# Designing a minibinder against molybdopterin-guanine dinucleotide biosynthesis protein A

This site on molybdopterin-guanine dinucleotide biosynthesis protein A, from Alphaproteobacteria, poses a problem of mixed chemistry. A loop presents a tryptophan and valines beside an arginine, while a neighbouring helix and strand set charged side chains among nonpolar ones. A binder has to cover the greasy surfaces while compensating the polar groups it takes out of water.

The target sequence is: MRAEVSRELTIRLGVLAEKRRPVSRWVKEIWLPVGVMPPSDGFAIGHEIMRDEKRTRYFMGVHDLTVHATETEAYVHNFNASTPALFVALRRTTNPDHPLPWFVHVVTASPYLAQDLDDSGEDIVERVAMPPEIESALKEFCNRHHTEEVFKKRRRDKVDVEEHKFGKEPIFERPGSSGEGPSSG

The starting design, a helical minibinder of 92 residues, is: GKLKEMLERLKELIKELSEENYEEVLELAKVIAKELRKQGKVKEGDIFLGGFRWEYSLRIRQKWREGKLSDEEVEEIKEFLIEEVEEMLKEQ

Folding the sequences together gives this model.
């Protein structure tokens, strides 16, 4: 119960995104997050970090990465399934005074939230490198709040995931033929 | 038509899928789905994009960017994505 003071960890990060030149005439623009950096009060949102023939990189502001004790399963999944990453979601702004057409909607270490946002189709969601300091802090946070029973369940679920092939079996089932399995609501 | 032309272009991009064009592949797929919706084919658009996103997930795209997919895995992904496009082309 001493963990009540540490139930949440908030880390301020500068976010970087790029506008890239599209090749296809039907694609109007390509935007994606490309990284995080230490927070900086010296840059305004929309400040041009670098430009070349293919891309322009912008400072997207300082944003909070909030780590919750109730989401440690998601963070463990992050560490176990691939190279640890942060996820950044960009959303198109409706504010005409915003200096860029996209703003940072979410910064998260949860692959579950990131997948949900990506699936919605409204956001541009990408993985960016997790700085070593943040990786260490997140791992310590998870060790403090995570139980052995969750790790045992995680190992069982990992085996199931590793057996899954790159979507070959879903090719037999179109989404429209069995789309209502609302077990979790 | 326009939709068929977009699908043929998407197939070309997938055949040459690389770190340089991987984000554009997804964006063009989204444009195609929106065009299907404009033509009243909302379910077809949703099914197309859903199948595409299943095989072209955030996890797979990041592994690709980091060079952590084997050549065999890359070819399997390309093969599946092309099959999704060709199924849609048959309906056009």
């Amino acid at each position: 119960m001493r963990a009540e003071v540490s139930r949440e960890l908030t880390i301020r990060l500068g976010v970087l995104a790029e506008k890239r030149r599209p090749v296809s005439r039907w694609v109007k623009e390509i935007w994606l997050p490309v990284g995080v950096m230490p927070p900086s009060d010296g840059f305004a949102i929309g400040h041009e970090i670098m430009r070349d023939e293919k891309r322009t990189r912008y400072f997207m502001g300082v944003h909070d990465l909030t780590v919750h004790a109730t989401e440690t399963e998601a963070y463990v999944h992050n560490f176990n399934a691939s190279t640890p990453a942060l996820f950044v979601a960009l959303r198109r702004t409706t504010n005409p005074d915003h200096p860029l057409p996209w703003f940072v909607h979410v910064v998260t270490a949860s692959p579950y939230l990131a997948q949900d946002l990506d699936d919605s189709g409204e956001d541009i969601v990408e993985r960016v490198a997790m700085p070593p300091e943040i990786e260490s802090a997140l791992k310590e946070f998870c060790n403090r709040h995570h139980t052995e029973e969750v790790f045992k369940k995680r190992r069982r679920d990992k085996v199931d995931v590793e057996e899954h092939k790159f979507g070959k079996e879903p090719i037999f089932e179109r989404p429209g033929s069995s789309g209502e399995g609302p077990s979790s609501g | 038509g326009k939709l068929k032309e977009m699908l043929e272009r998407l197939k070309e991009l997938i055949k040459e899928l690389s770190e340089e064009n991987y984000e554009e592949v997804l964006e063009l797929a989204k444009v195609i789905a929106k065009e299907l919706r404009k033509q009243g084919k909302v379910k077809e658009g949703d099914i197309f994009l859903g199948g595409f996103r299943w095989e072209y997930s955030l996890r797979i795209r990041q592994k690709w960017r980091e060079g952590k997919l084997s050549d065999e895995e890359v070819e399997e992904i390309k093969e599946f994505l092309i099959e999704e496009v060709e199924e849609m082309l048959k309906e056009q």

All structures and outcomes here come from computation, not from experiment. Each round makes a substitution in the reference, meaning the best design so far, and is judged against it. At the outset, binder helices 1 and 2 meet the loop around target W26, while helices 3 and 4 face the region of target D118 and E126.

## The flanks of helices 2, 3 and 4

Round 1 tries V31K, which our computational screen predicts to weaken binding. Binder V31, in helix 2, only grazes target W26. The lysine variant cannot be placed reliably on the target, so there are no new contacts to interpret. A positive charge may be unwelcome near a loop carrying target R25 and K28, but that is an inference. The valine stays.

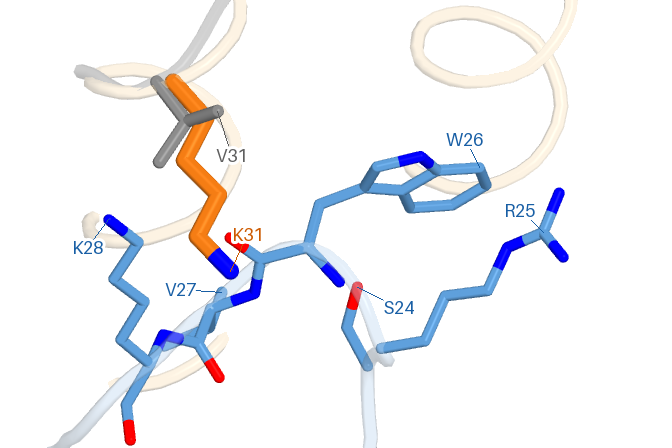
V31K laid onto the earlier design's pose, with the old side chain in gray, the new one in orange and target S24, R25, W26, V27 and K28 in blue. Dashes in these pictures mark polar contacts in a single prediction; the text follows the consensus of the predictions, so the two can differ.

Per the model, R65K in round 2 probably leaves recognition of the target intact. Binder R65, in helix 4, forms a salt bridge with target E126, whereas the shorter lysine finds no lasting partner. The binder also shifts, and its L58 loses contact with target A114. This salt bridge therefore seems to contribute little. The reference keeps R65.

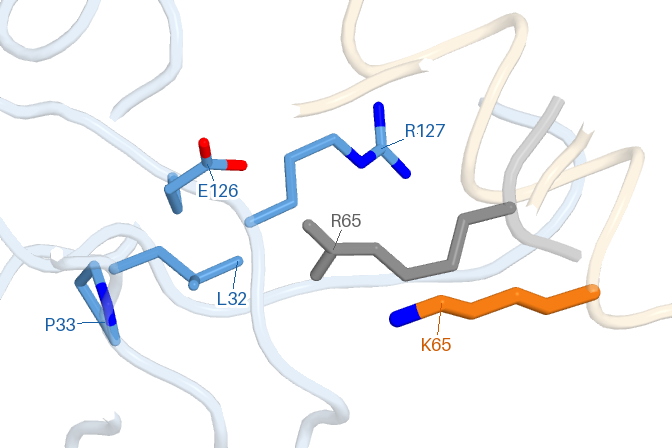
R65K, with target L32, P33, E126 and R127.

In round 3, the E55A variant's predicted affinity for the target increases. Binder E55, in helix 3, merely brushes target G167 and K168. With alanine there, the binder settles differently, and its A55, W54 and I77 all lie against target F172. Trading a carboxylate for a small nonpolar group plausibly makes this face more hospitable to an aromatic ring. E55A is carried forward.

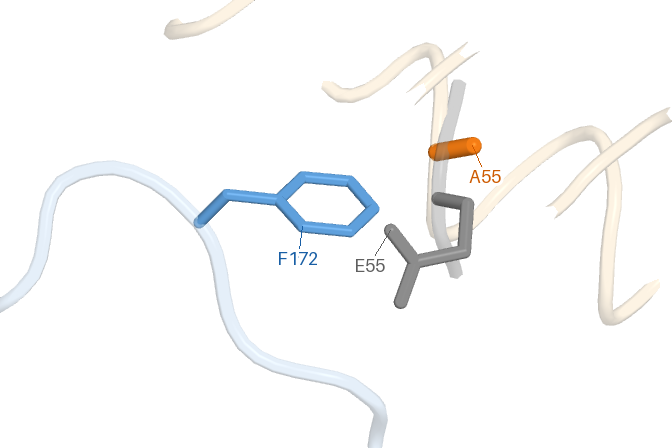
E55A and target F172, with the old binder laid onto the new pose.

Round 4 tests E66I, and the screen predicts weaker binding. Neither glutamate nor isoleucine at this helix 4 position holds a steady contact with the target, yet the binder moves. Its L58 leaves target D118 and V125, and its R65 loses a hydrogen bond to the backbone of target R127. In exchange, binder E24 gains a hydrogen bond to target S24, and binder R53 meets target G121. The losses may outweigh the gains, although local contacts do not explain the movement. E66 is retained.

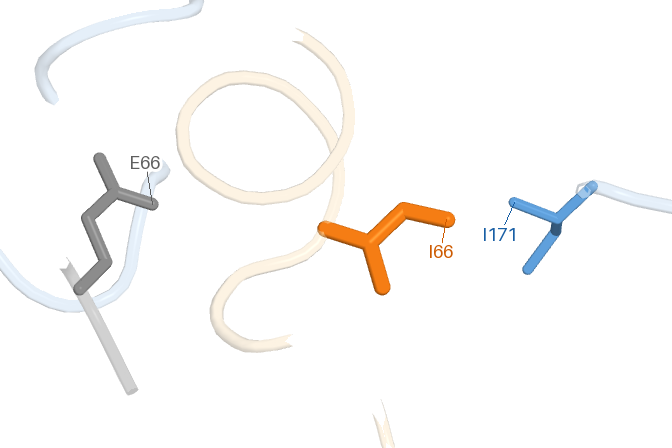
E66I and target I171, with the old binder superimposed on the new pose.

According to the model, R53M in round 5 probably impairs recognition severely. In the reference, binder R53 of helix 3 makes only glancing contact with target D118 and G121, and the methionine variant yields no trustworthy pose. Such light contact does not account for so large an effect. One possibility is that arginine supplies longer-range attraction to target D118 and D119, which neutral methionine cannot. R53 stays.

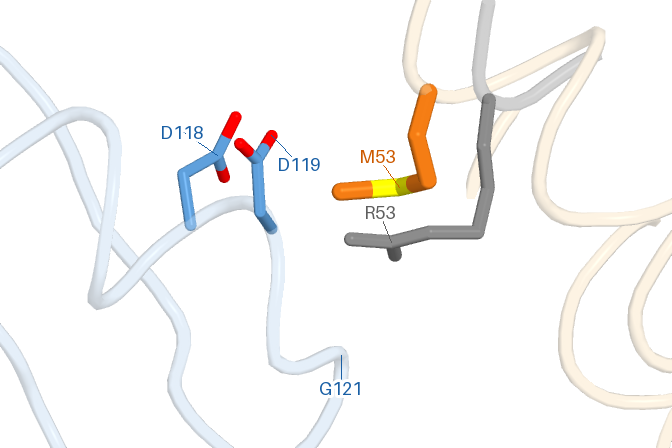
R53M, with target D118, D119 and G121.

## The target's W26 loop

In round 6, the L28F variant's computed affinity is essentially maintained. Binder L28, in helix 2, rests against target W26 and V27, and the larger phenylalanine also reaches target S24. As the pose adjusts, binder K2 meets target W26, and binder E24 replaces binder E27 against target V27. The position appears to accept either hydrophobic side chain without rewarding extra bulk, and the reference keeps leucine.

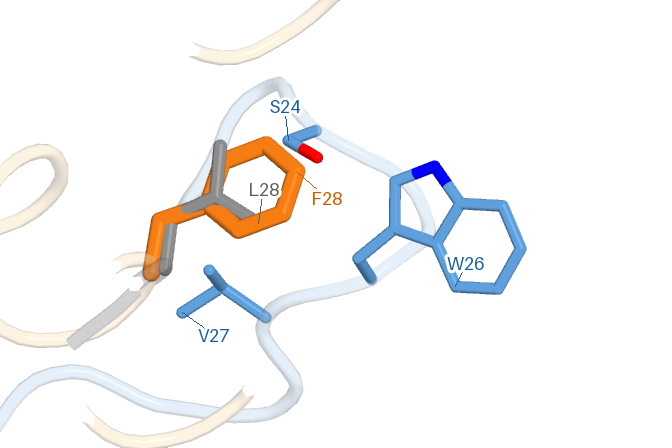
L28F, with target S24, W26 and V27.

Round 7 tries R9D, which our screen predicts to strengthen binding. Binder R9, in helix 1, lies against target W26. Aspartate preserves that contact, adds a hydrogen bond to the same tryptophan and forms a salt bridge with target R25. Elsewhere, binder K2 gains contact with target W26, and binder R53 closes on target G121 and hydrogen-bonds to its backbone. The likely reason for the gain is that an acid complements the loop's arginine and indole NH better than another arginine does. R9D joins the reference.

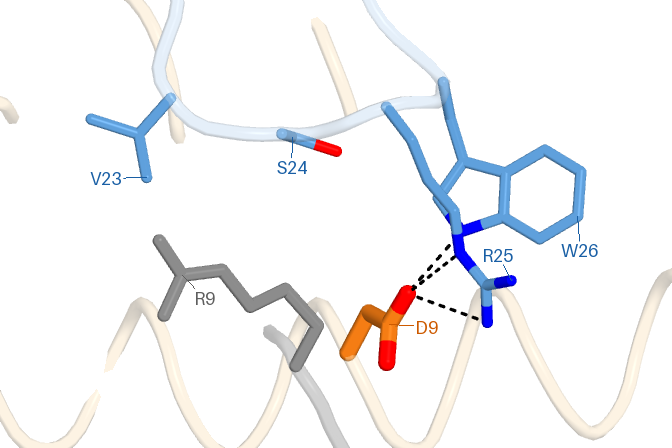
R9D, with target V23, S24, R25 and W26.

Per the model, M6D in round 8 probably impairs recognition by a wide margin. Binder M6, in helix 1, nestles against target W26, which aspartate scarcely reaches. In the shifted pose, binder K2 leaves that tryptophan, binder E5 loses its salt bridge to target R25, and binder R59 approaches the like charge of target R127. New hydrogen bonds to target S24 and the D118 backbone do not appear to compensate, nor does moving binder E23 away from target E126. The indole probably needs the nonpolar cover that methionine gives, and M6 is kept.

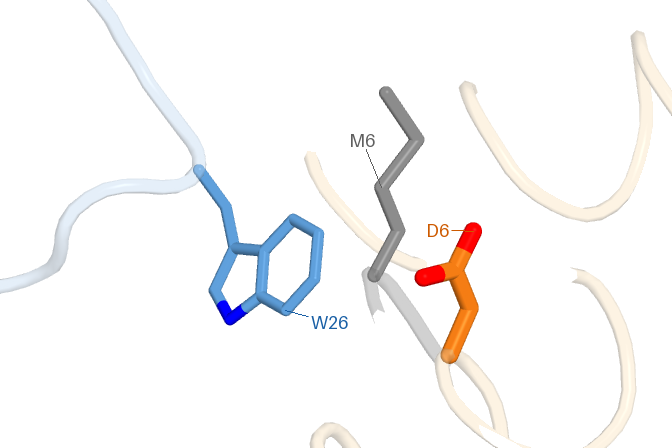
M6D, with target W26.

## The surface around target D118

In round 9, the L58K variant's predicted affinity decreases sharply. Binder L58, in helix 4, sits among target F87, A114, D118 and V125, while lysine only skims target Q115. The binder moves, its E27 gaining contact with target I30 and its R53 losing both packing and hydrogen bonding at target G121. Burying a charged amine in this largely nonpolar patch would be costly, which may be why lysine abandons it. The leucine stays.

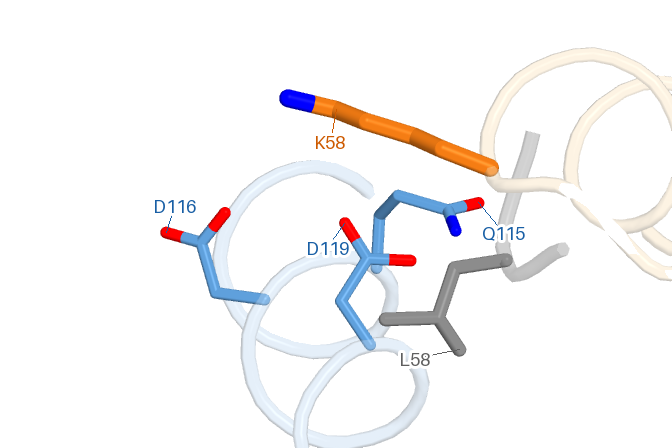
L58K and target Q115, D116 and D119, with the old binder laid onto the new pose.

Round 10 tests Y56F, and the screen predicts stronger binding. Binder Y56, in helix 3, is in marginal contact with target D118, and phenylalanine has no persistent target contact. The contacts do not explain the gain, though removing the hydroxyl might ease desolvation or improve the binder's own packing. Y56F is carried forward.

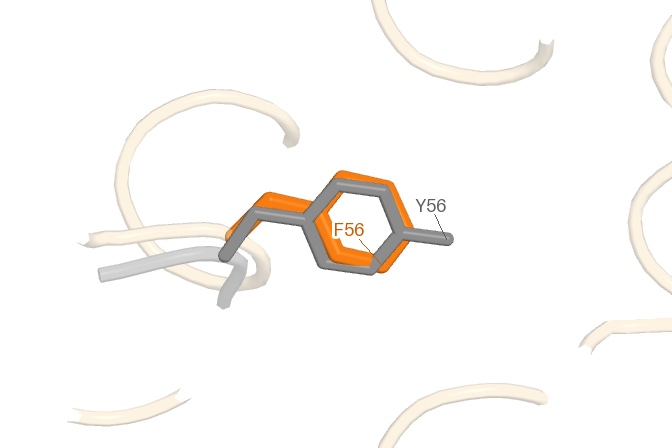
Y56F, with no target residue close enough to be drawn.

## The rim of the target's W26 loop and its E126 strand

By the model's estimate, K2R in round 11 probably leaves recognition intact. Lysine and arginine at this helix 1 position both lean on target W26. Each offers a long chain ending in a positive charge, so they plausibly do the same job. The reference keeps K2.

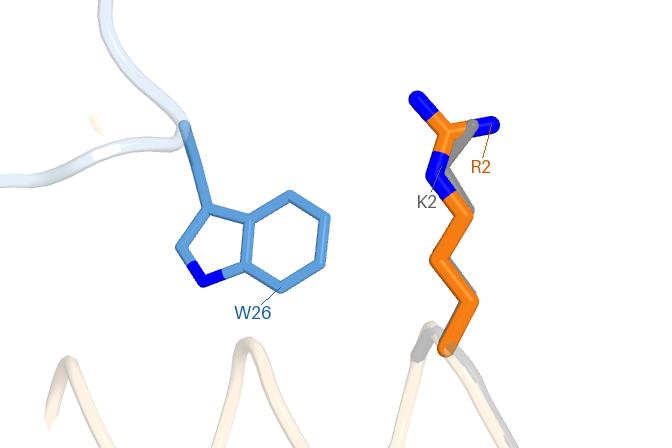
K2R and target W26, with the old binder superimposed on the new pose.

In round 12, the K2W variant's modelled affinity is about the same as that of the reference. Tryptophan contacts target W26 as lysine does, while binder E5 loses its salt bridge to target R25. Taken with K2R, this suggests that position 2 accepts various large side chains and does not require a charge. K2 again stays.

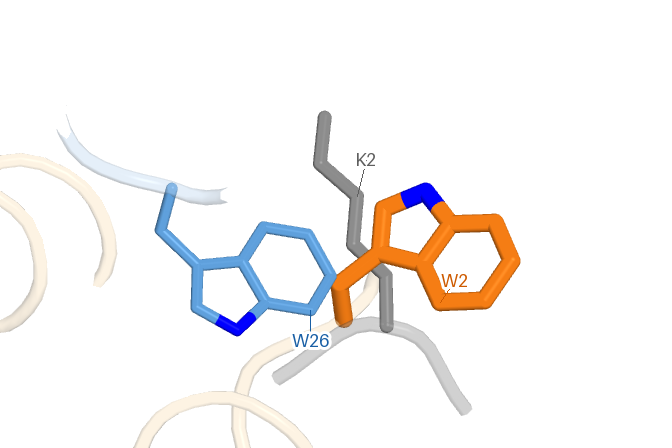
K2W, with target W26.

Round 13 tries V31E, which our screen predicts to leave binding roughly unchanged. Like valine, glutamate only grazes target W26, and elsewhere binder L58 picks up contact with target V125. Since glutamate is tolerated where lysine is not, the sign of the charge may matter more here than the loss of a nonpolar group. The reference keeps V31.

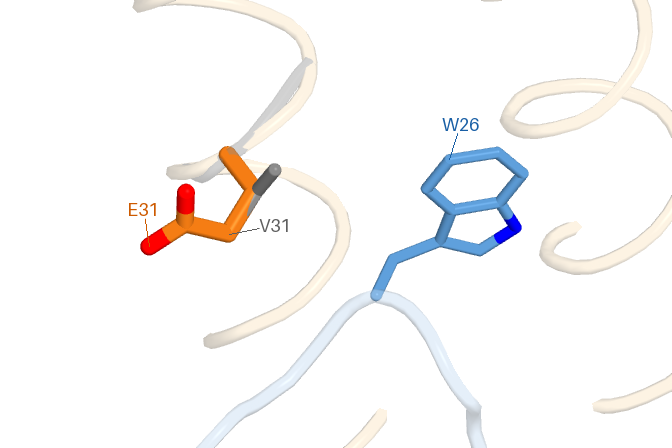
V31E and target W26, with the old binder laid onto the new pose.

Per the model, E23R in round 14 probably enhances recognition of the target. Binder E23, in helix 2, pairs with target R20 in the starting design, but in the reference it lies close to the like charge of target E126. Arginine forms a salt bridge with that glutamate, hydrogen-bonds to the backbone of target V125 and rests against target I30. Binder E66 also gains a hydrogen bond to target S82. Turning repulsion into attraction is the likeliest explanation, and E23R enters the reference.

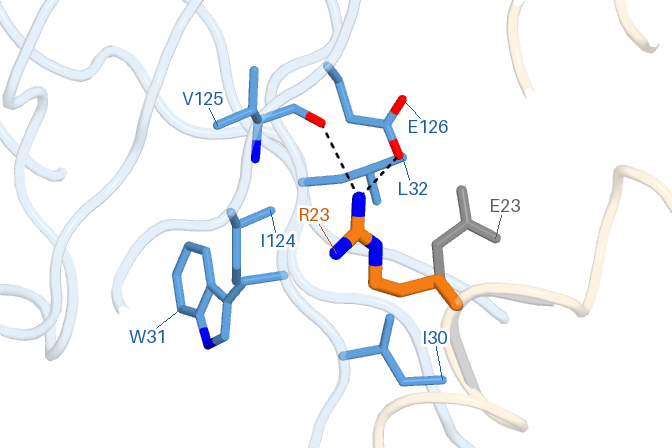
E23R, with target I30, W31, L32, I124, V125 and E126.

In round 15, the E5D variant's predicted affinity is maintained. Binder E5, in helix 1, touches target W26 and forms a salt bridge with target R25. The shorter aspartate keeps only the tryptophan contact. The bridge may be dispensable because binder D9 also pairs with that arginine. E5 is retained.

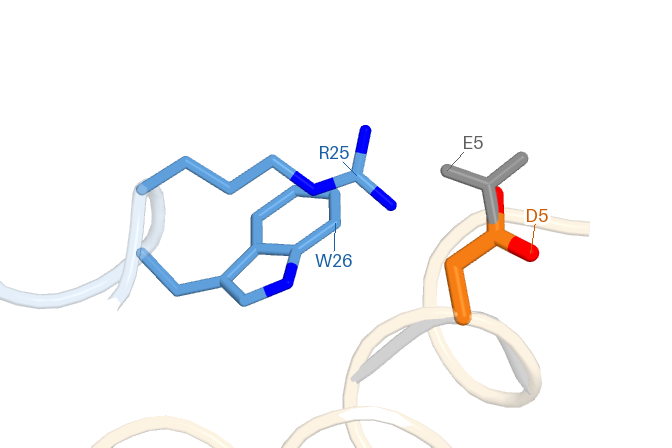
E5D and target R25 and W26, with the old binder superimposed on the new pose.

## The interface as a whole

The best design of the series combines R9D, E23R, E55A and Y56F. It is predicted to bind far better than the starting design, and its interface is modelled with confidence.

Its sequence is: GKLKEMLEDLKELIKELSEENYREVLELAKVIAKELRKQGKVKEGDIFLGGFRWAFSLRIRQKWREGKLSDEEVEEIKEFLIEEVEEMLKEQ

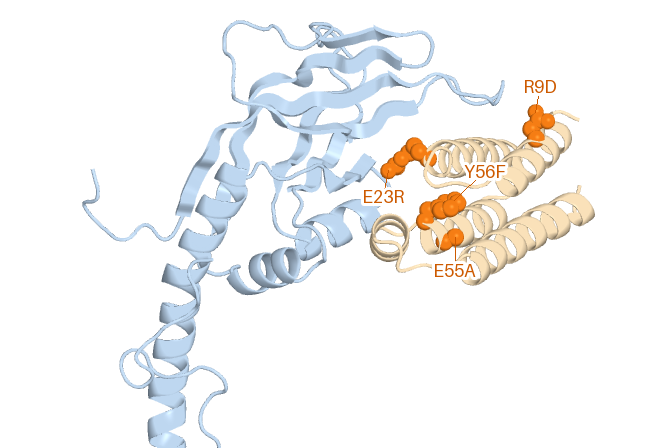
The whole final complex, with the target in pale blue, the binder in pale orange and the side chains that differ from the start as orange spheres.

At the target's W26 loop, the predictions favor nonpolar cover with an acid beside it. Binder M6 and either leucine or phenylalanine at position 28 supply the cover, while binder D9 engages target R25 and W26. Binder E24 hydrogen-bonds to the loop backbone, although no round tests it. Binder positions 2 and 5 tolerate the alternatives tried.

Across the target's helix and strand, the predictions favor a hydrophobic anchor accompanied by arginines. Binder L58 occupies the patch at target F87 and A114, binder R23 pairs with target E126, and binder R53 reaches the backbone of target G121. The untested binder R61 pairs with target D118. Alanine is preferred at binder position 55, though its contact with target F172 is absent from the final interface, as are any contacts for the preferred phenylalanine at 56. Binder position 65 accepts arginine or lysine.

The predictions argue most strongly against aspartate at binder position 6, lysine at 58 and methionine at 53. They also disfavor lysine at 31, isoleucine in place of glutamate at 66, and like charges facing target R25 or E126.